Target, a ribosomal subunit interface protein from Bacilli (possibly a single domain): MIKYSIRGENIEVTEAIREYVETKLSKVEKYFNEEQELDTRVNLKVYREKTAKVEVTILIDSITLRAEDVSQDMYGSIDLVVDKIERQIRKNKTKIAKKYREKFQQVKFSQQNLRLSQMKKQ

Starting nanobody: QVQLVESGGGLVQAGGSLRLSCAASGFTFPILGMYWYRQAPGKEREWVAAILSRSGSREYADSVKGRFTISRDNAKNTVYLQMNSLKPEDTAVYYCYVISRDDYWGQGTQVTVSA

Predicted starting complex, target first:
């Protein structure tokens, strides 16, 4: 389902931070099938002025979802970014579903090229 | 049906204490995290505290560290927020928030701290 790569710049990625990120992002799983793998990169950065930036990139098939936010609190920044990601998913729901169908048709096309005439069944 | 019922808000003088409760019921999937948020008039809703199910970790916003304590009674599916040394800037509506397979918000309970 979600495959996490969580990195920290000027901050240690503790188990607490890791679990917070994973728990918050887990709510986006409801928009996708169990068989879909969401490659999710999370960058956590702390600046000198004690502000915290969070960047999230989710790769699903050929679609990229990306958001970032900055606030005075790392957990607050995670919340803001996750909300942005969820809004992008909701806003692009039809487009995401269309991309999934197009990938499925592309697999069938590749099977035809590698084998004799395939039956067009779904 | 999922329900979140907050209680324990009220009016208190600065330096005082309150204990908020949020009783969670109707969940068919495991609860992954329970949270308190607050929203003062004219301001954005802000995170206050979290208790995470996997590690049992308790995390706090910097503005409440050392004054607030989050706790959970797993048998009752109830999360608490013990608020000590309250300040006028703690005045807000406090919301219970729970993540399971989906996310859920309570209706909120008013906390007012007078000078």
């Amino acid at each position: 389902m979600i495959k996490y790569s969580i990195r920290g710049e000027n901050i240690e990625v503790t188990e607490a931070i890791r679990e917070y990120v994973e728990t918050k992002l887990s709510k986006v799983e409801k928009y996708f099938n169990e068989e879909q793998e969401l490659d999710t990169r999370v960058n956590l950065k702390v600046y000198r002025e004690k502000t915290a930036k969070v960047e999230v990139t989710i790769l699903i098939d050929s679609i990229t979802l990306r958001a970032e936010d900055v606030s005075q609190d790392m957990y607050g920044s995670i919340d803001l970014v996750v909300d942005k990601i969820e809004r992008q998913i909701r806003k692009n729901k039809t487009k995401i579903a269309k991309k999934y169908r197009e990938k499925f048709q592309q697999v069938k096309f590749s099977q035809q090229n590698l084998r004799l005439s395939q039956m067009k069944k779904q | 049906q999922v329900q979140l019922v907050e209680s324990g808000g009220g009016l208190v003088q600065a330096g005082g204490s309150l204990r908020l409760s949020c009783a969670a019921s109707g969940f068919t999937f495991p609860i992954l995290g329970m949270y308190w948020y607050r929203q003062a008039p004219g301001k954005e809703r802000e995170w206050v505290a979290a208790i995470l199910s996997r590690s049992g970790s308790r995390e706090y916003a910097d503005s409440v560290k050392g004054r607030f304590t989050i706790s959970r009674d797993n048998a009752k599916n109830t999360v608490y927020l013990q608020m000590n040394s309250l300040k006028p800037e703690d005045t807000a509506v406090y919301y219970c928030y729970v993540i399971s397979r989906d996310d859920y918000w309570g209706q909120g309970t008013q906390v007012t701290v007078s000078a």

The site was a helical surface of the target, with acidic Glu15 and Glu19 toward one end, basic Lys24, Lys27 and Lys30 toward the other, and Ala16, Tyr20, Thr23 and Tyr75 offering nonpolar surface. The binder initially met the acidic end with CDR2 and the lysines mainly with CDR3. Its residues are numbered sequentially, without an antibody scheme. All structures and effects on binding were computed, and none was measured.

Round 1 changed glycine 33 to histidine in CDR1, and isoleucine 99 to valine and aspartate 103 to glutamate in CDR3. Gly33 had grazed the target's Thr23, Ile99 had rested on Thr23 and Lys24, and Asp103 had formed salt bridges with Lys27 and Lys30. The variant ranked far lower and could not be placed reliably. Crowding at 33 or lost nonpolar contact at 99 may have contributed.

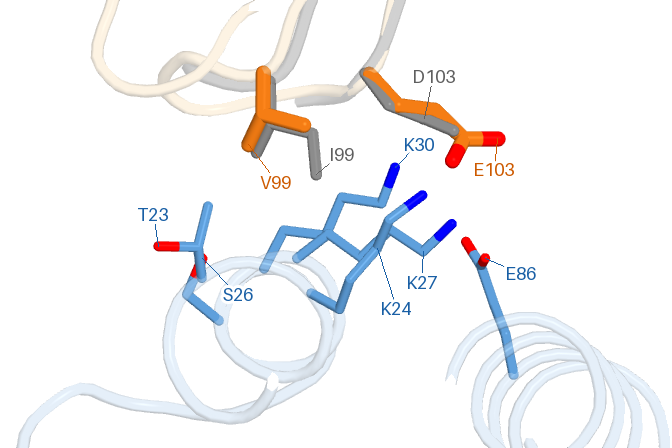
Aspartate 103 to glutamate and isoleucine 99 to valine, overlaid on the earlier pose near Thr23, Lys24, Lys27 and Lys30, with old side chains gray, new ones orange and target residues blue. Here and below, any dashes link polar atoms that lie close in one sampled model; only those that persist from model to model count as bonds in the text.

Round 2 combined serine 55 to arginine in CDR2 with isoleucine 99 to glutamine. Ser55 had hydrogen bonded to the target's Glu19, and Ile99 had covered Thr23 and Lys24. The predicted effect was strongly negative, and the pose was uncertain. A polar amide may be a poor match for the surface under Ile99.

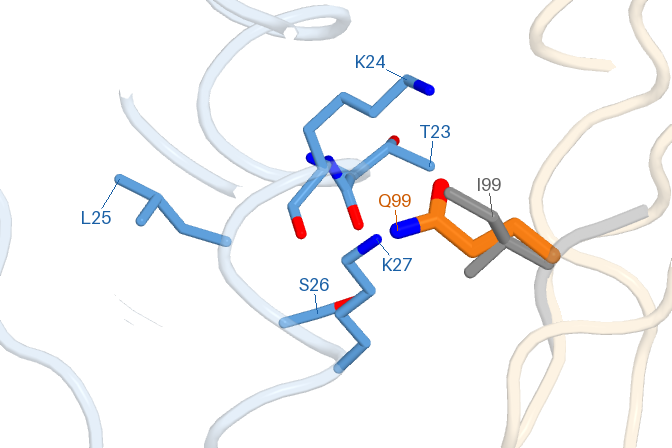
Isoleucine 99 to glutamine, overlaid on the earlier pose near Thr23, Lys24 and Lys27.

In round 3, leucine 52 to phenylalanine accompanied aspartate 103 to glutamate. Leu52, in CDR2, had lain against the target's Glu19 and Tyr20, while Asp103 had paired with Lys27 and Lys30. This design ranked lower, without a dependable pose. Glutamate's extra length possibly brought its charge nearer the target's Glu86.

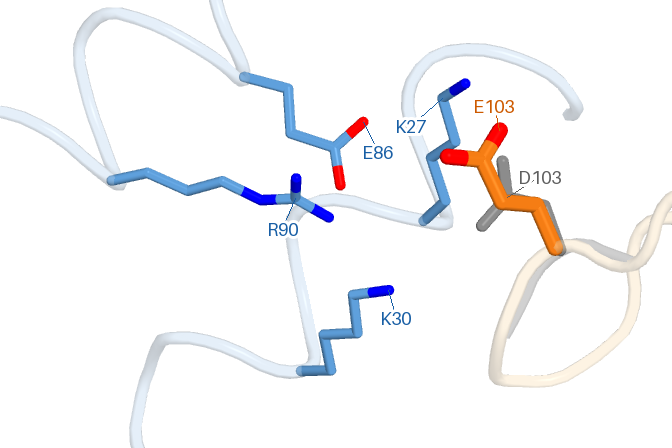
Aspartate 103 to glutamate, overlaid on the earlier pose near Lys27, Lys30 and Glu86.

Round 4 introduced tyrosine 35 to tryptophan in CDR1, with leucine 52 to lysine and arginine 54 to histidine in CDR2. On the target, Tyr35 had contacted Tyr20 and Lys24, Leu52 had touched Glu19 and Tyr20, and Arg54 had formed salt bridges with Glu15 and Glu22. The predicted effect was large and negative, with no clear placement. A bulkier ring at 35 and lost charge at 54 were both plausible causes.

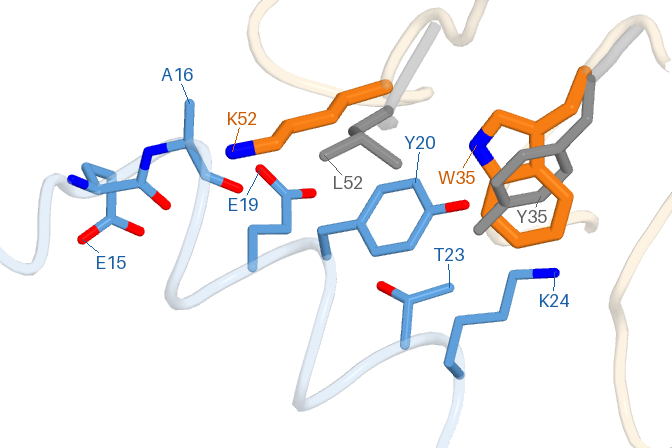
Tyrosine 35 to tryptophan and leucine 52 to lysine, overlaid on the earlier pose near Glu19, Tyr20 and Lys24.

Round 5 paired serine 53 to asparagine with arginine 54 to phenylalanine. Ser53 had only brushed the target's Glu19, whereas Arg54 had engaged Glu15, Glu19 and Glu22. The result ranked far below the starting design, and its pose was unresolved. Phenylalanine cannot form salt bridges, which probably mattered beside these glutamates.

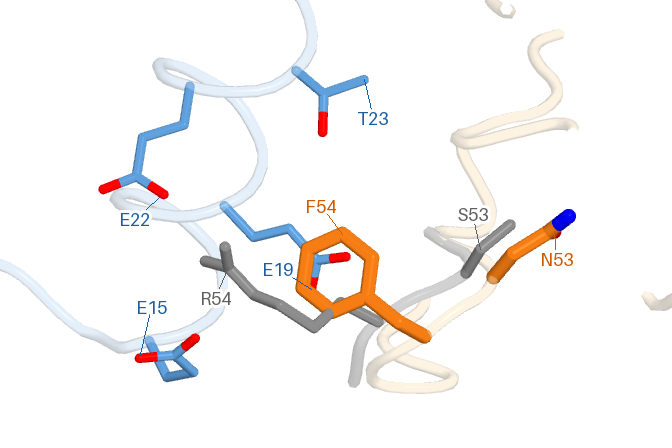
Arginine 54 to phenylalanine and serine 53 to asparagine, overlaid on the earlier pose near Glu15, Glu19 and Glu22.

Round 6 made phenylalanine 29 to serine and leucine 32 to lysine in CDR1, and glutamate 59 to tyrosine in CDR2. Phe29 had lacked a consistent contact, Leu32 had skimmed the target's Thr23 and Ser26, and Glu59 had hydrogen bonded to Tyr75. The variant ranked far higher, and all three replacements were carried forward. Tyr59 lay against the target's Ala16, Tyr20 and Tyr75 and hydrogen bonded to the Ala16 backbone. Lys32 came within reach of Glu29, while Ser29 stayed off the interface. The ring probably suited this partly nonpolar patch, although its contribution was not isolated.

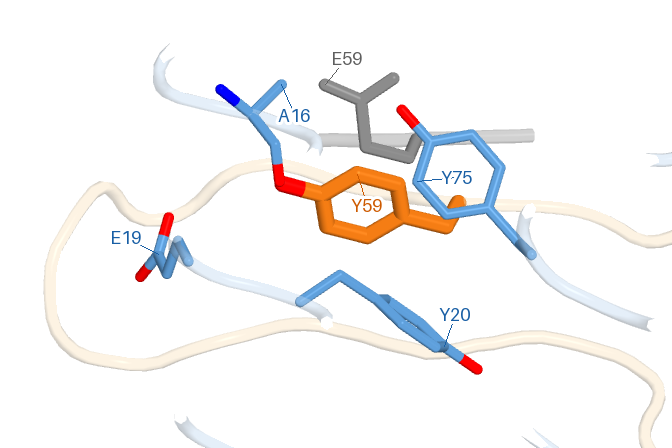
Glutamate 59 to tyrosine, with Ala16, Glu19, Tyr20 and Tyr75.

Round 7 added leucine 52 to tyrosine and serine 55 to glutamine. Leu52 had been touching the target's Glu19, Tyr20 and Thr23, and Ser55 had hydrogen bonded to Glu19. The predicted effect was strongly positive, making this the best design so far. Tyr52 rested on Glu19 and Thr23, while Gln55 made no lasting contact. New binder-to-target hydrogen bonds joined Lys32 to Ser26, Tyr37 to Tyr20 and Tyr59 to Glu19, as Tyr37 released Asp79 and Arg54 withdrew from Glu19. The gain may have come from this wider reseating.

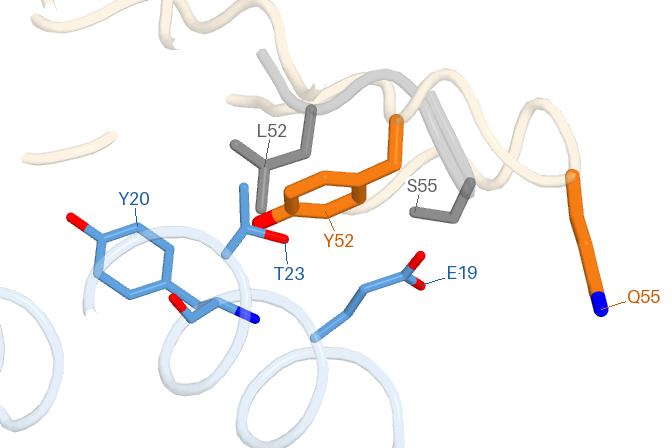
Leucine 52 to tyrosine and serine 55 to glutamine, with Glu19, Tyr20 and Thr23.

Round 8 tested lysine 32 to threonine and, in CDR3, tyrosine 97 to phenylalanine. Lys32 had made a hydrogen bond to the target's Ser26 and a salt bridge to Glu29, and Tyr97 had leaned on Lys24. The pair ranked far lower. Thr32 merely grazed Thr23, and Phe97 kept only slight contact with Lys24. Short, neutral threonine presumably could not substitute for lysine's reach and charge.

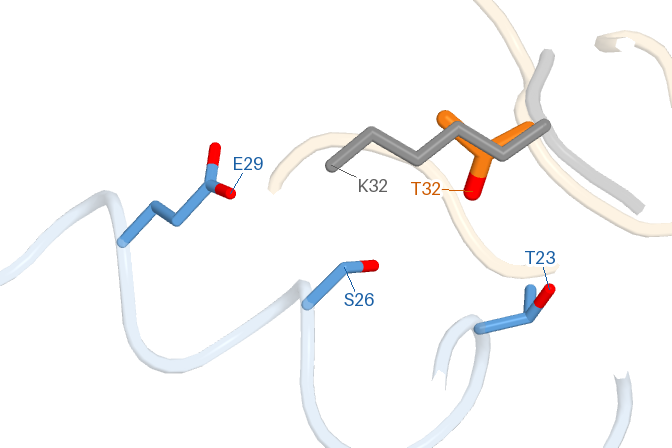
Lysine 32 to threonine, with Thr23, Ser26 and Glu29.

Round 9 comprised tyrosine 35 to phenylalanine, tyrosine 59 to arginine and aspartate 103 to tryptophan. Tyr35 had contacted the target's Tyr20 and Lys24, Tyr59 had spanned Glu15, Ala16 and Glu19, and Asp103 had paired with Lys27. A large negative effect was predicted, and no trustworthy pose emerged. Losing the ring at 59 or the charge at 103 could each have been costly.

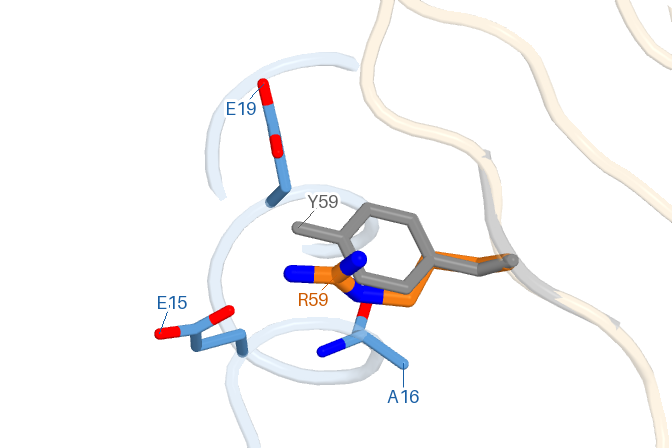
Tyrosine 59 to arginine, overlaid on the earlier pose near Glu15, Ala16 and Glu19.

In round 10, tyrosine 59 to methionine came with arginine 101 to tryptophan in CDR3. Tyr59 had hydrogen bonded to the target's Glu19, and Arg101 had lain against Lys30. The design ranked much lower, with its placement in doubt. Methionine lacks both the ring and the hydroxyl, which may explain part of the drop.

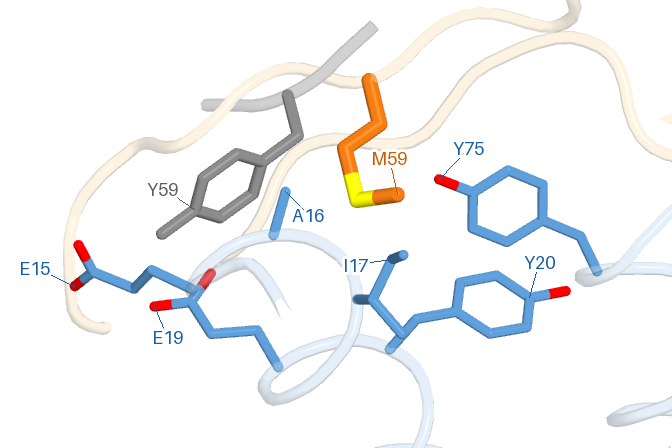
Tyrosine 59 to methionine, with Glu15, Ala16, Glu19 and Tyr20.

Round 11 changed tyrosine 52 to arginine and tyrosine 97 to arginine. Tyr52 had covered the target's Glu19 and Thr23, and Tyr97 had met Lys24. The predicted effect was strongly negative, leaving no reliable pose. Arg97 may have been repelled by the target's lysines.

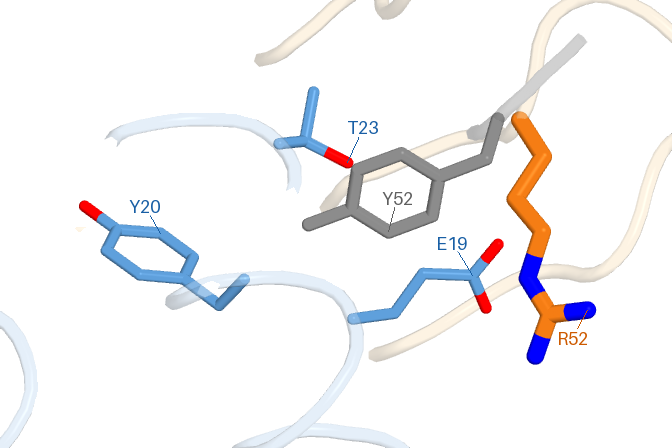
Tyrosine 52 to arginine, overlaid on the earlier pose near Glu19, Tyr20 and Thr23.

Round 12 brought lysine 32 to tyrosine, glycine 33 to threonine and tyrosine 97 to glutamine. The old residues had, respectively, bonded to the target's Ser26 and Glu29, brushed Thr23 and rested on Lys24. This combination ranked far lower and was not placed convincingly. As in round 8, removing the charge opposite Glu29 was a possible cause.

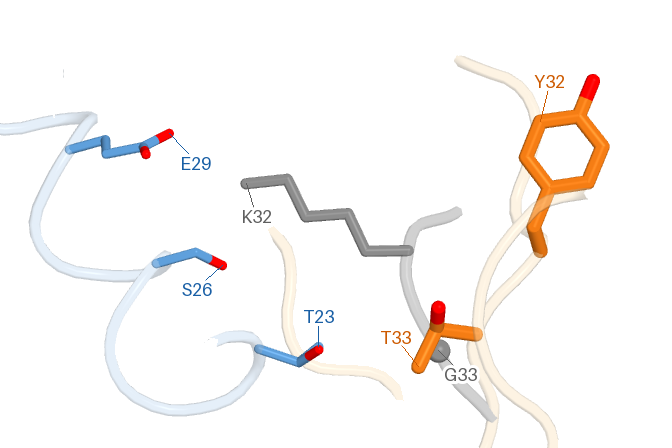
Lysine 32 to tyrosine and glycine 33 to threonine, overlaid on the earlier pose near Thr23, Ser26 and Glu29.

Round 13 joined tyrosine 52 to serine, tyrosine 97 to asparagine and aspartate 102 to asparagine. The tyrosines had contacted the target's Glu19, Thr23 and Lys24, and Asp102 in CDR3 had formed a salt bridge with Lys30. The predicted effect was large and negative, and the pose was indeterminate. Two rings and a charge were removed together, so any of these losses might have mattered.

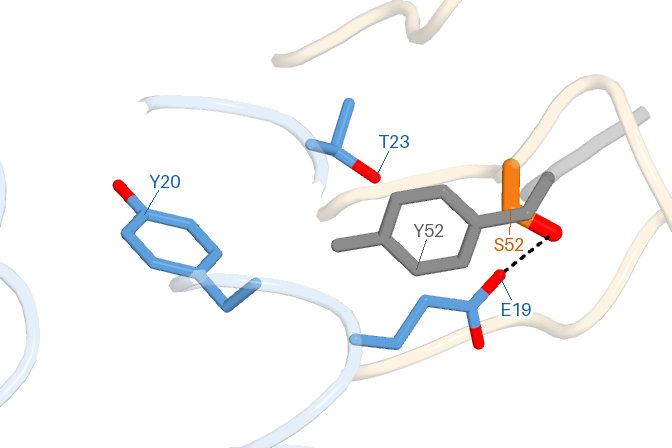
Tyrosine 52 to serine, with Glu19, Tyr20 and Thr23.

Round 14 altered CDR2 with tyrosine 52 to glutamine, serine 57 to threonine and tyrosine 59 to phenylalanine. All three old residues had touched the target's Glu19: Tyr52 alongside Thr23, Ser57 only lightly, and Tyr59 through a hydrogen bond. The variant ranked far lower. Gln52 hydrogen bonded to Thr23, Thr57 met Ala16, and Phe59 lay against Ala16, Tyr20 and Tyr75. Elsewhere, the binder's Tyr37 exchanged Tyr20 for Asp79, and Arg54 regained its backbone bond to Glu19. Without the hydroxyl at 59 or the ring at 52, the binder seemed to slip toward its earlier seating.

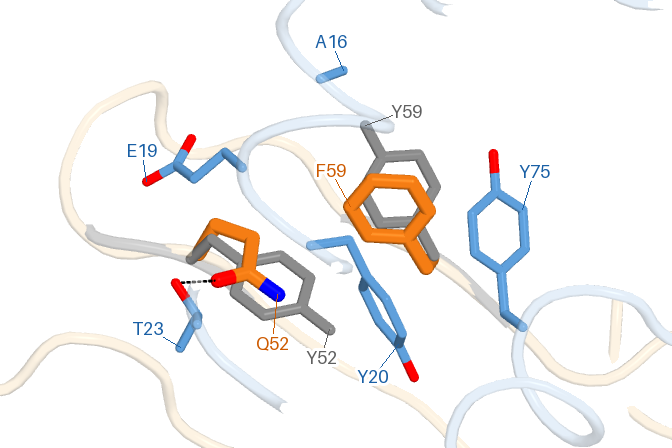
Tyrosine 59 to phenylalanine and tyrosine 52 to glutamine, with the old binder overlaid on the new pose near Ala16, Glu19, Tyr20, Thr23 and Tyr75.

Round 15 combined tyrosine 52 to leucine, a reversion, with tyrosine 97 to threonine. Tyr52 had rested on the target's Glu19 and Thr23, and Tyr97 on Lys24. A strongly negative effect was predicted, with no credible pose. The smaller side chains probably covered less of the helix.

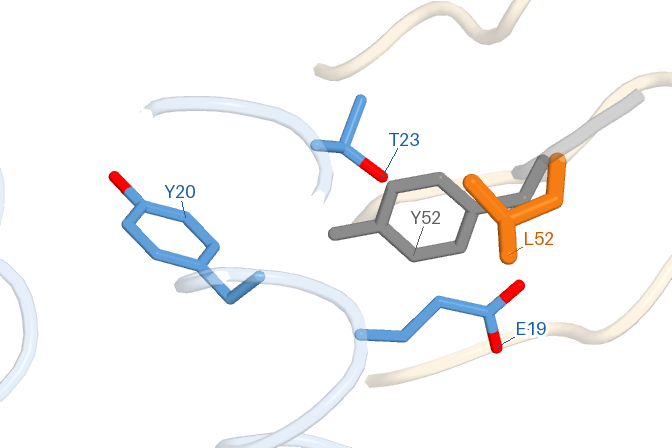
Tyrosine 52 to leucine, overlaid on the earlier pose near Glu19, Tyr20 and Thr23.

Round 16 made isoleucine 99 to phenylalanine and arginine 101 to lysine. Ile99 had sat against the target's Thr23, Lys24 and Lys27, and Arg101 against Lys30. The design ranked lower. Phe99 retained Thr23 and Lys27 but lost Lys24, while Lys101 still touched Lys30. A flat ring may have fitted this spot less closely than branched isoleucine.

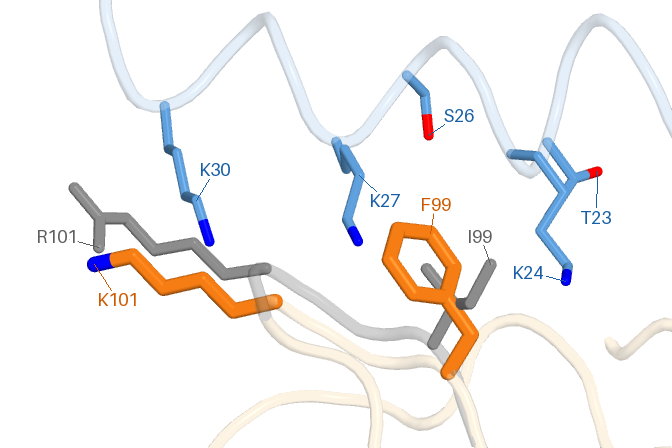
Isoleucine 99 to phenylalanine and arginine 101 to lysine, with Thr23, Lys24, Lys27 and Lys30.

The best design overall came from round 7 and carried Ser29, Lys32, Tyr52, Gln55 and Tyr59. It ranked far above the start, and its interface was predicted with confidence.

Final sequence: QVQLVESGGGLVQAGGSLRLSCAASGFTSPIKGMYWYRQAPGKEREWVAAIYSRQGSRYYADSVKGRFTISRDNAKNTVYLQMNSLKPEDTAVYYCYVISRDDYWGQGTQVTVSA

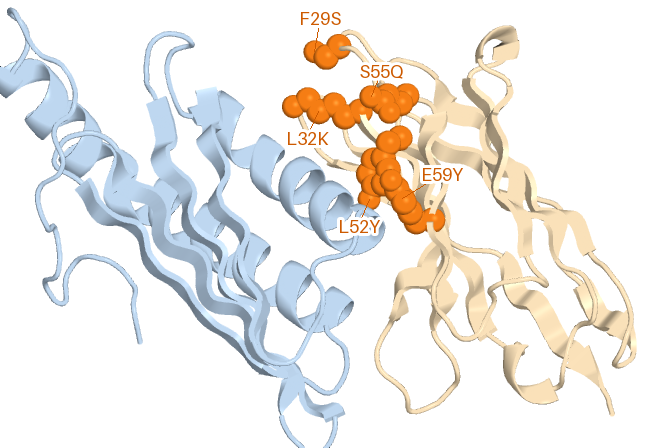
The final complex, with the target pale blue, the binder pale orange and side chains that differ from the start as orange spheres.

Because replacements were always grouped, preferences at single positions remained inferences. The predictions favored binder tyrosines along the target helix: Tyr59 over Glu15, Ala16 and Glu19, Tyr52 over Glu19 and Thr23, Tyr35 over Tyr20 and Lys24, and Tyr97 against Lys24. The framework's Tyr37 added hydrogen bonds to Tyr20 and Lys24, and its Trp47 covered Tyr20 and Tyr75. Branched, nonpolar Ile99 was preferred against Thr23, Lys24 and Lys27, with Arg101 beside Lys30. Complementary charges completed the modelled interface, with the binder's Lys32 facing Glu29, Asp102 facing Lys30 and Asp103 facing Lys27. The predictions disfavored combinations that removed these charges, enlarged Gly33, replaced Ile99, or exchanged the interface tyrosines, even for phenylalanine.